User: How can a nanobody grip a helical surface where greasy isoleucine, leucine and methionine side chains lie among charged ones? My target is a CdvA-like coiled-coil domain-containing protein from TACK group archaea.

Target: MSVLNKIKSFFTKLFGTKQSAVGTVVEEKKEMHPLEVKMRELLKEKEIIRAEIENLEKLYDSGSITAMEHDKLMREKINKILEINREIAEIKRQLATEGILV

Starting nanobody: QVKLQESGGGLVQPGESLTLSCAVSVRRLFLYTFGWYRQAPGKQREMVASILGNGAIDYLDSVKGRFTVSRDNTKNTVKLQMNSLKPEDTAIYYCNAGSVWDDDSESYWGQGTQVTVSS

Advisor: It must cover exposed hydrocarbon while leaving nearby charges with partners or water. All structures and outcomes here are computed, so every verdict on binding is a prediction from a modeled interface. Numbering is sequential along each chain, and changes are always in the nanobody.

User: What happens with Arg28→Gly, Leu52→Ile, Asn54→Pro and Asp103→Glu?

Advisor: Arg28 in CDR1 forms a salt bridge with target Glu57. In CDR2, Leu52 and Asn54 rest on target Leu82, and Asn54 hydrogen-bonds to target Arg75 and Asn79. Asp103 in CDR3 grazes target Lys92. The variant is a predicted loss. Glu103 pairs with target Lys46 and Lys92, but that apparently cannot offset losing the Glu57 bridge, the Asn79 bond and CDR2's packing on Leu82.

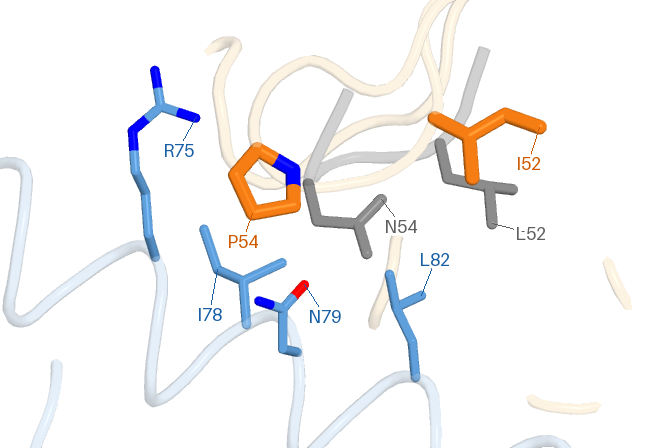
Asn54→Pro and Leu52→Ile near target Arg75, Ile78, Asn79 and Leu82, with old side chains gray, new ones orange and target residues blue. Each close-up shows one of several predicted models, with close polar atoms joined by dashes; the text goes by what most predictions agree on, which may be fewer bonds.

User: And Arg28→Pro, Leu52→Val, Asn54→Leu and Trp101→Phe?

Advisor: Trp101 in CDR3 lies against target Arg50, Ile53 and Ile81. A loss is predicted against the starting design. Phe101 and Val52 preserve their predecessors' contacts, so the missing salt bridge at 28 and hydrogen bonds at 54 are likelier causes.

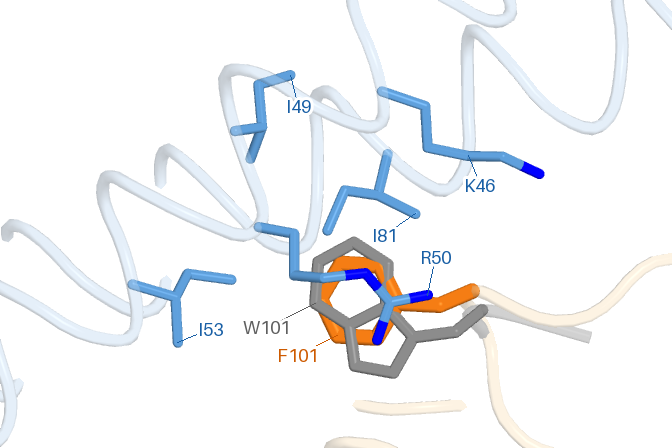
Trp101→Phe beside target Lys46, Ile49, Arg50, Ile53 and Ile81.

User: What about Gly53→Asp with Asn54→Gln?

Advisor: Gly53 brushes target Ile78 and Leu82, next to Asn54's hydrogen bonds. This pair gives a predicted loss. Gln54 merely grazes target Arg75, suggesting that the longer amide fits poorly, while Asp53 brings charge near hydrocarbon.

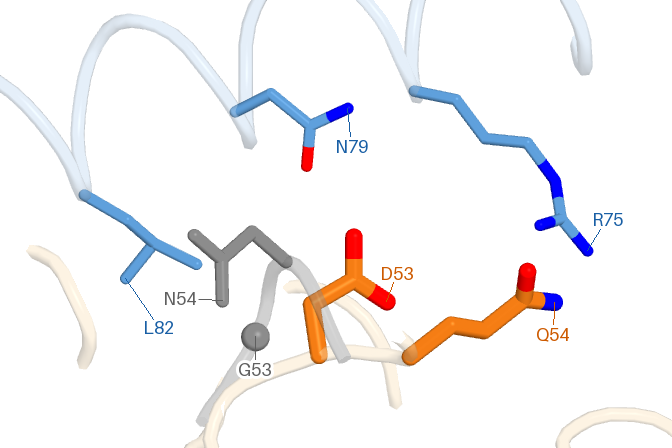
Asn54→Gln and Gly53→Asp near target Arg75, Asn79 and Leu82, with the old binder laid onto the new pose.

User: How about Gly53→Ala, Ser99→Asn, Val100→Ile and Glu106→Gln?

Advisor: In CDR3, Val100 contacts target Ile81 and bonds through the backbone to target Asn85, while Ser99 and Glu106 have no steady partner. A predicted gain makes this the current lead. These positions keep the same partners, so the contacts don't explain it. Slightly larger side chains at 53 and 100 may fit more snugly.

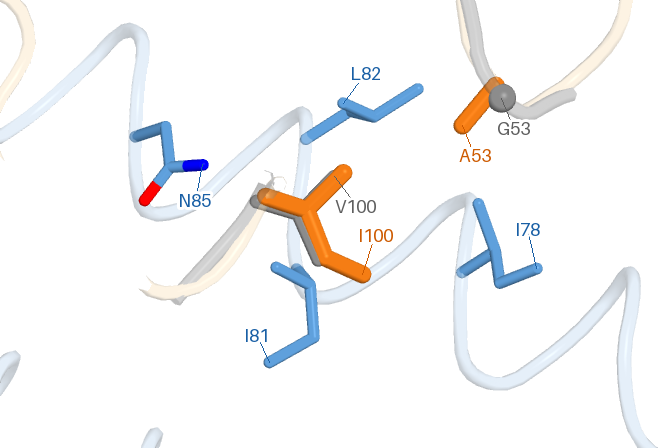
Val100→Ile and Gly53→Ala beside target Ile78, Ile81, Leu82 and Asn85.

User: What do Arg28→Phe, Thr33→Lys and Leu52→Glu do to that lead?

Advisor: Arg28 now bridges target Glu54 and Glu57, while Thr33 in CDR1 skims target Leu82 and Leu52 leans on it. The result is a predicted loss. Phe28 touches Glu57 but cannot pair with its charge, Lys33 finds no partner, and Glu52 sets an acid against Leu82, probably a poor match.

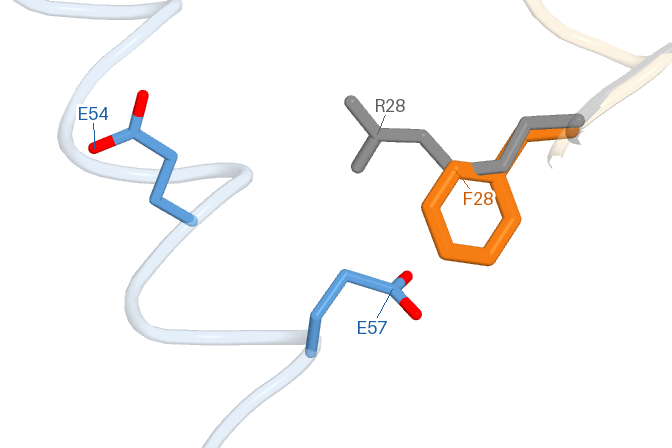
Arg28→Phe near target Glu54 and Glu57.

User: And Thr33→His, Leu52→Met, Ile100→Arg and Asp104→Leu?

Advisor: Thr33 and Leu52 adjoin target Leu82, Ile100 meets target Ile81, and Asp104 grazes target Lys92. The predicted loss is large, with no reliable binding pose. A long, charged arginine on the hydrophobic patch is one suspect among these changes.

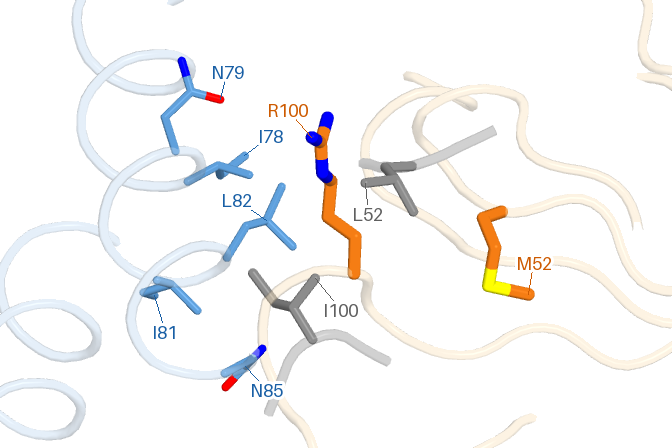
Ile100→Arg and Leu52→Met with target Ile78, Asn79, Ile81, Leu82 and Asn85.

User: What about Ile100→Phe with Asp104→Gly?

Advisor: Ile100 holds target Ile81 and Asn85, whereas Asp104 hardly reaches the target. A large predicted loss follows, and placement is uncertain. The ring may be too bulky, or glycine may loosen the loop.

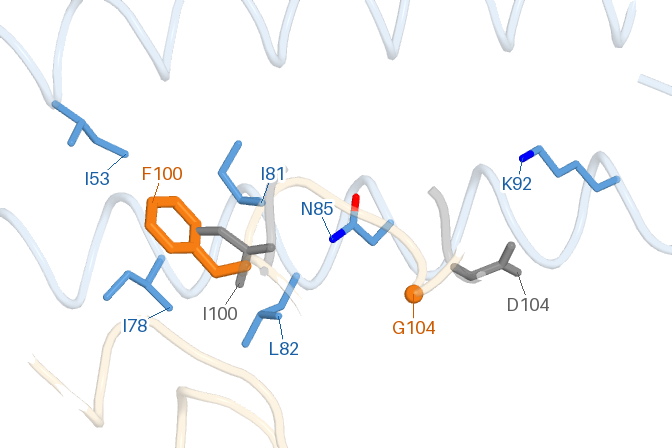
Ile100→Phe and Asp104→Gly with target Ile53, Ile78, Ile81, Leu82, Asn85 and Lys92.

User: How do Phe30→Val, Ala53→Tyr and Asp103→Gly fare?

Advisor: Phe30 in CDR1 rests on target Glu57 and Met74, Ala53 brushes target Ile78 and Leu82, and Asp103 bridges target Lys92. They bring a large predicted loss. The pose shifts, with Val30 on Ile78 and Tyr53 on Leu82, and the links to target Glu54, Asn79 and Lys92 break. Tyrosine may wedge CDR2 out of place.

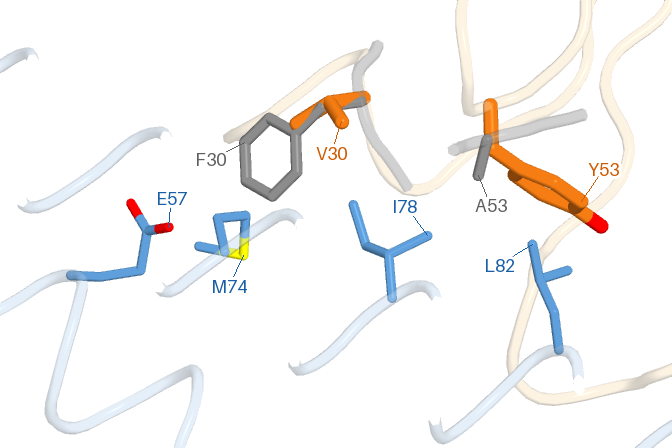
Phe30→Val and Ala53→Tyr near target Glu57, Met74, Ile78 and Leu82.

User: And Phe30→Ile, Ala53→Thr and Asp103→Leu?

Advisor: These replace the same contacts, including those with target Met74 and Lys92. Again the predicted loss is large, this time without a dependable pose. Both variants remove the ring at 30 and the acid at 103 while enlarging 53, so any of those could be responsible.

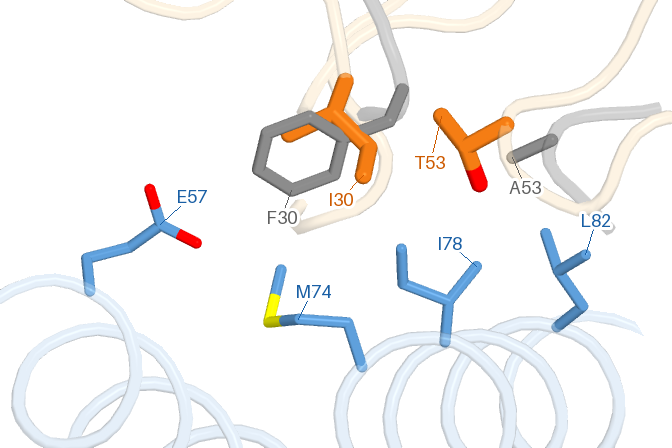
Phe30→Ile and Ala53→Thr with target Glu57, Met74, Ile78 and Leu82.

User: What comes of Leu52→Lys with Asn54→Leu?

Advisor: Both original residues touch target Leu82, and Asn54 bonds to target Asn79. The pair produces a large predicted loss. Leu54 spreads over target Arg75, Ile78, Asn79 and Leu82, but the hydrogen bond goes, Lys52 loses contact and Arg28 releases target Glu54. Broader packing seemingly cannot compensate.

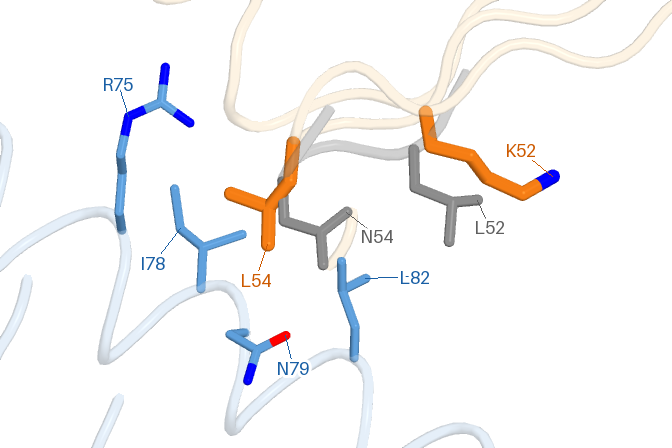
Asn54→Leu and Leu52→Lys beside target Arg75, Ile78, Asn79 and Leu82.

User: What about Trp101→Glu and Asp104→Pro?

Advisor: Trp101 covers target Arg50, Ile53 and Ile81, and Asp104 skims target Lys92. This is a predicted gain and becomes the current lead. Glu101 retains only Arg50, but Pro104 settles on target Asn85 and Ile88. Ile100 adds target Ile78, Leu82 and a backbone bond to Lys46. A reseated CDR3, perhaps stiffened by proline, seems to outweigh losing Leu52's packing and Arg28's bridge to target Glu54.

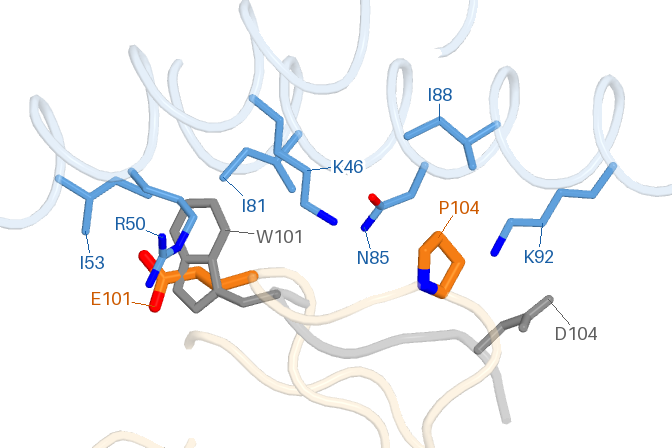
Trp101→Glu and Asp104→Pro among target Lys46, Arg50, Ile53, Ile81, Asn85, Ile88 and Lys92.

User: From there, what about Ile100→Trp and Asp102→Gln?

Advisor: Ile100 nestles among target Ile78, Ile81 and Leu82, and both residues make backbone bonds to target Lys46. The prediction is a large loss, with no trustworthy pose. Like arginine and phenylalanine, tryptophan may overfill position 100, though none is tested alone.

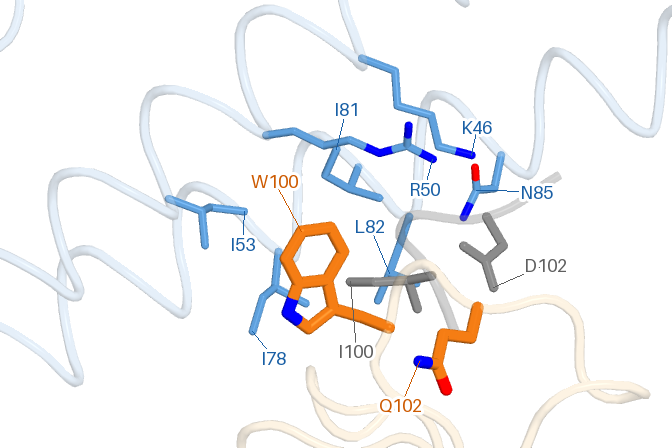
Ile100→Trp and Asp102→Gln with target Lys46, Arg50, Ile53, Ile78, Ile81, Leu82 and Asn85.

User: And Leu52→Tyr, Ala53→Gln and Glu101→Trp?

Advisor: Leu52 and Ala53 lightly touch target Leu82 and Ile78 respectively, while Glu101 meets target Arg50. Together the changes give a large predicted loss. Trp101 recovers its earlier contacts and Gln53 reaches Leu82, but Tyr52 has no partner and the backbone bonds to target Lys46 vanish. The added bulk may unseat CDR3.

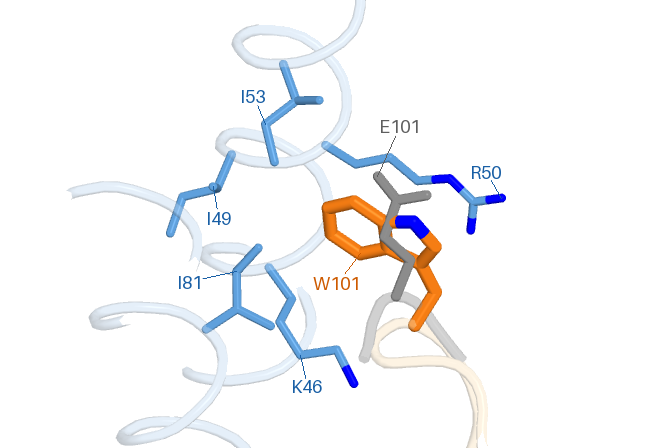
Glu101→Trp beside target Lys46, Ile49, Arg50, Ile53 and Ile81.

User: How about Phe30→Tyr, Leu31→Pro and Ser105→Thr?

Advisor: Phe30 sits on target Met74, Leu31 grazes target Ile53, and Ser105 grazes target Lys92. This one is a predicted loss. Tyr30 packs more widely and bonds to target Glu57, but Pro31 and Thr105 lose touch, and Asp103's bridge to Lys92 breaks. Those costs may mask any benefit from tyrosine.

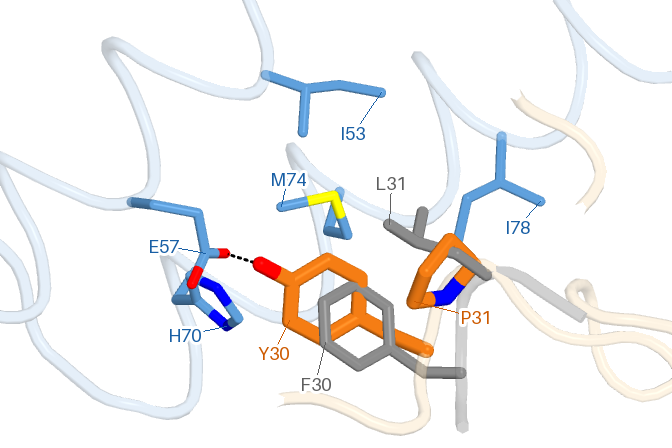
Phe30→Tyr and Leu31→Pro near target Ile53, Glu57, His70, Met74 and Ile78.

User: What happens with Thr33→Asn, Glu101→Leu and Ser105→Asp?

Advisor: Thr33 skims target Leu82, Glu101 contacts target Arg50, and Ser105 barely reaches target Lys92. With a predicted gain, this becomes the current lead. Asn33 stays peripheral, Leu101 adds target Ile81 and a backbone bond to Arg50, and Asp105 bridges Lys92. Arg28 also regains target Glu54. Better packing and charge pairing plausibly share the credit.

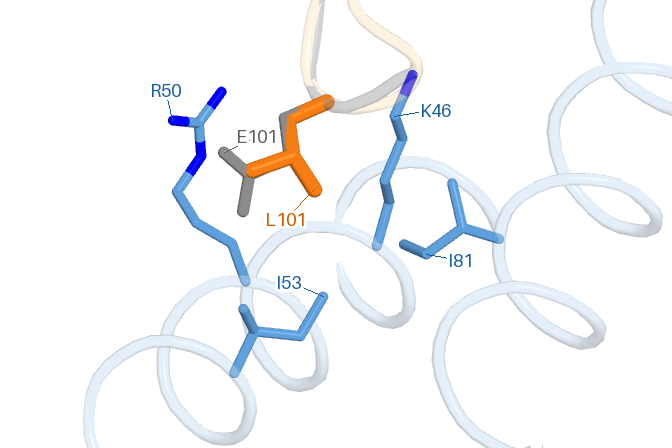
Glu101→Leu near target Lys46, Arg50, Ile53 and Ile81, with the old binder laid onto the new pose.

User: And Arg28→Leu with Asp102→Gly?

Advisor: Arg28 pairs with target Glu54 and Glu57, and Asp102 makes a backbone bond to target Lys46. A predicted loss results. Gly102 keeps that bond, but Leu28 forfeits the salt bridges. Ile100 also releases Lys46 and Pro104 leaves target Ile88, perhaps because glycine slackens the loop.

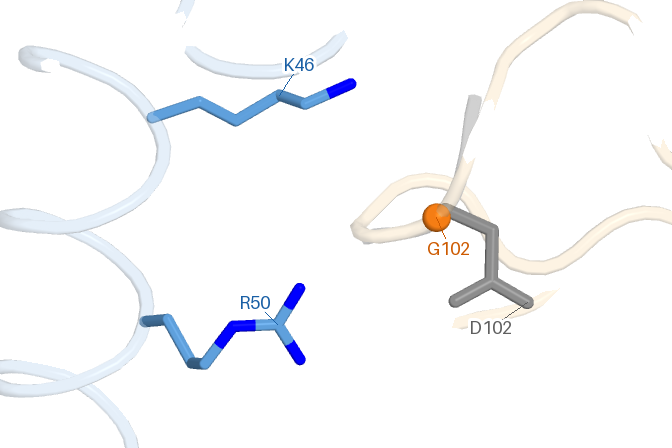
Asp102→Gly beside target Lys46 and Arg50.

User: What about Ala53→Ile, Asp102→Leu and Pro104→Tyr?

Advisor: Ala53 brushes target Ile78, Asp102 bonds to target Lys46, and Pro104 lies on target Asn85 and Ile88. The variant shows a large predicted loss and no credible pose. Crowding at 53 or an altered CDR3 shape could explain it.

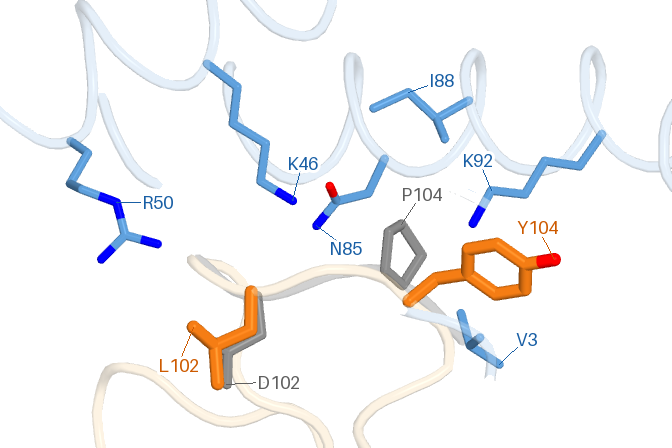
Pro104→Tyr and Asp102→Leu with target Val3, Lys46, Arg50, Asn85, Ile88 and Lys92, the variant laid onto the earlier design's pose.

User: Which design is best overall?

Advisor: The current lead, carrying Thr33→Asn, Gly53→Ala, Ser99→Asn, Val100→Ile, Trp101→Leu, Asp104→Pro, Ser105→Asp and Glu106→Gln. It shows a large predicted gain over the start and a confidently modeled interface.

Final nanobody: QVKLQESGGGLVQPGESLTLSCAVSVRRLFLYNFGWYRQAPGKQREMVASILANGAIDYLDSVKGRFTVSRDNTKNTVKLQMNSLKPEDTAIYYCNAGNILDDPDQSYWGQGTQVTVSS

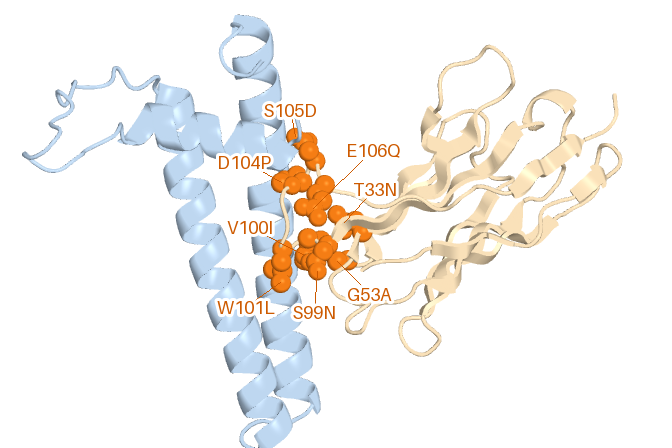
The final complex, with the target pale blue, the binder pale orange and side chains that differ from the start as orange spheres.

User: So what does this target want from a binder?

Advisor: The predictions favor a compact hydrophobic center flanked by matched charges. Ile100 and Leu101 cover the target's Ile78, Ile81 and Leu82 patch, Pro104 fits against target Asn85 and Ile88, and backbone bonds tie CDR3 to target Lys46, Arg50 and Asn85. Around them, the favored pairings are Arg28 with target Glu54 and Glu57, an aromatic Phe30 with target Met74, Asn54's short amide with target Asn79, and acids at 103 and 105 with target Lys92.

Since changes come in groups, the warnings are inferences: avoid side chains bulkier than isoleucine at 100 or alanine at 53, charge at 52, and giving up Arg28's salt bridges or Asn54's hydrogen bond for extra packing.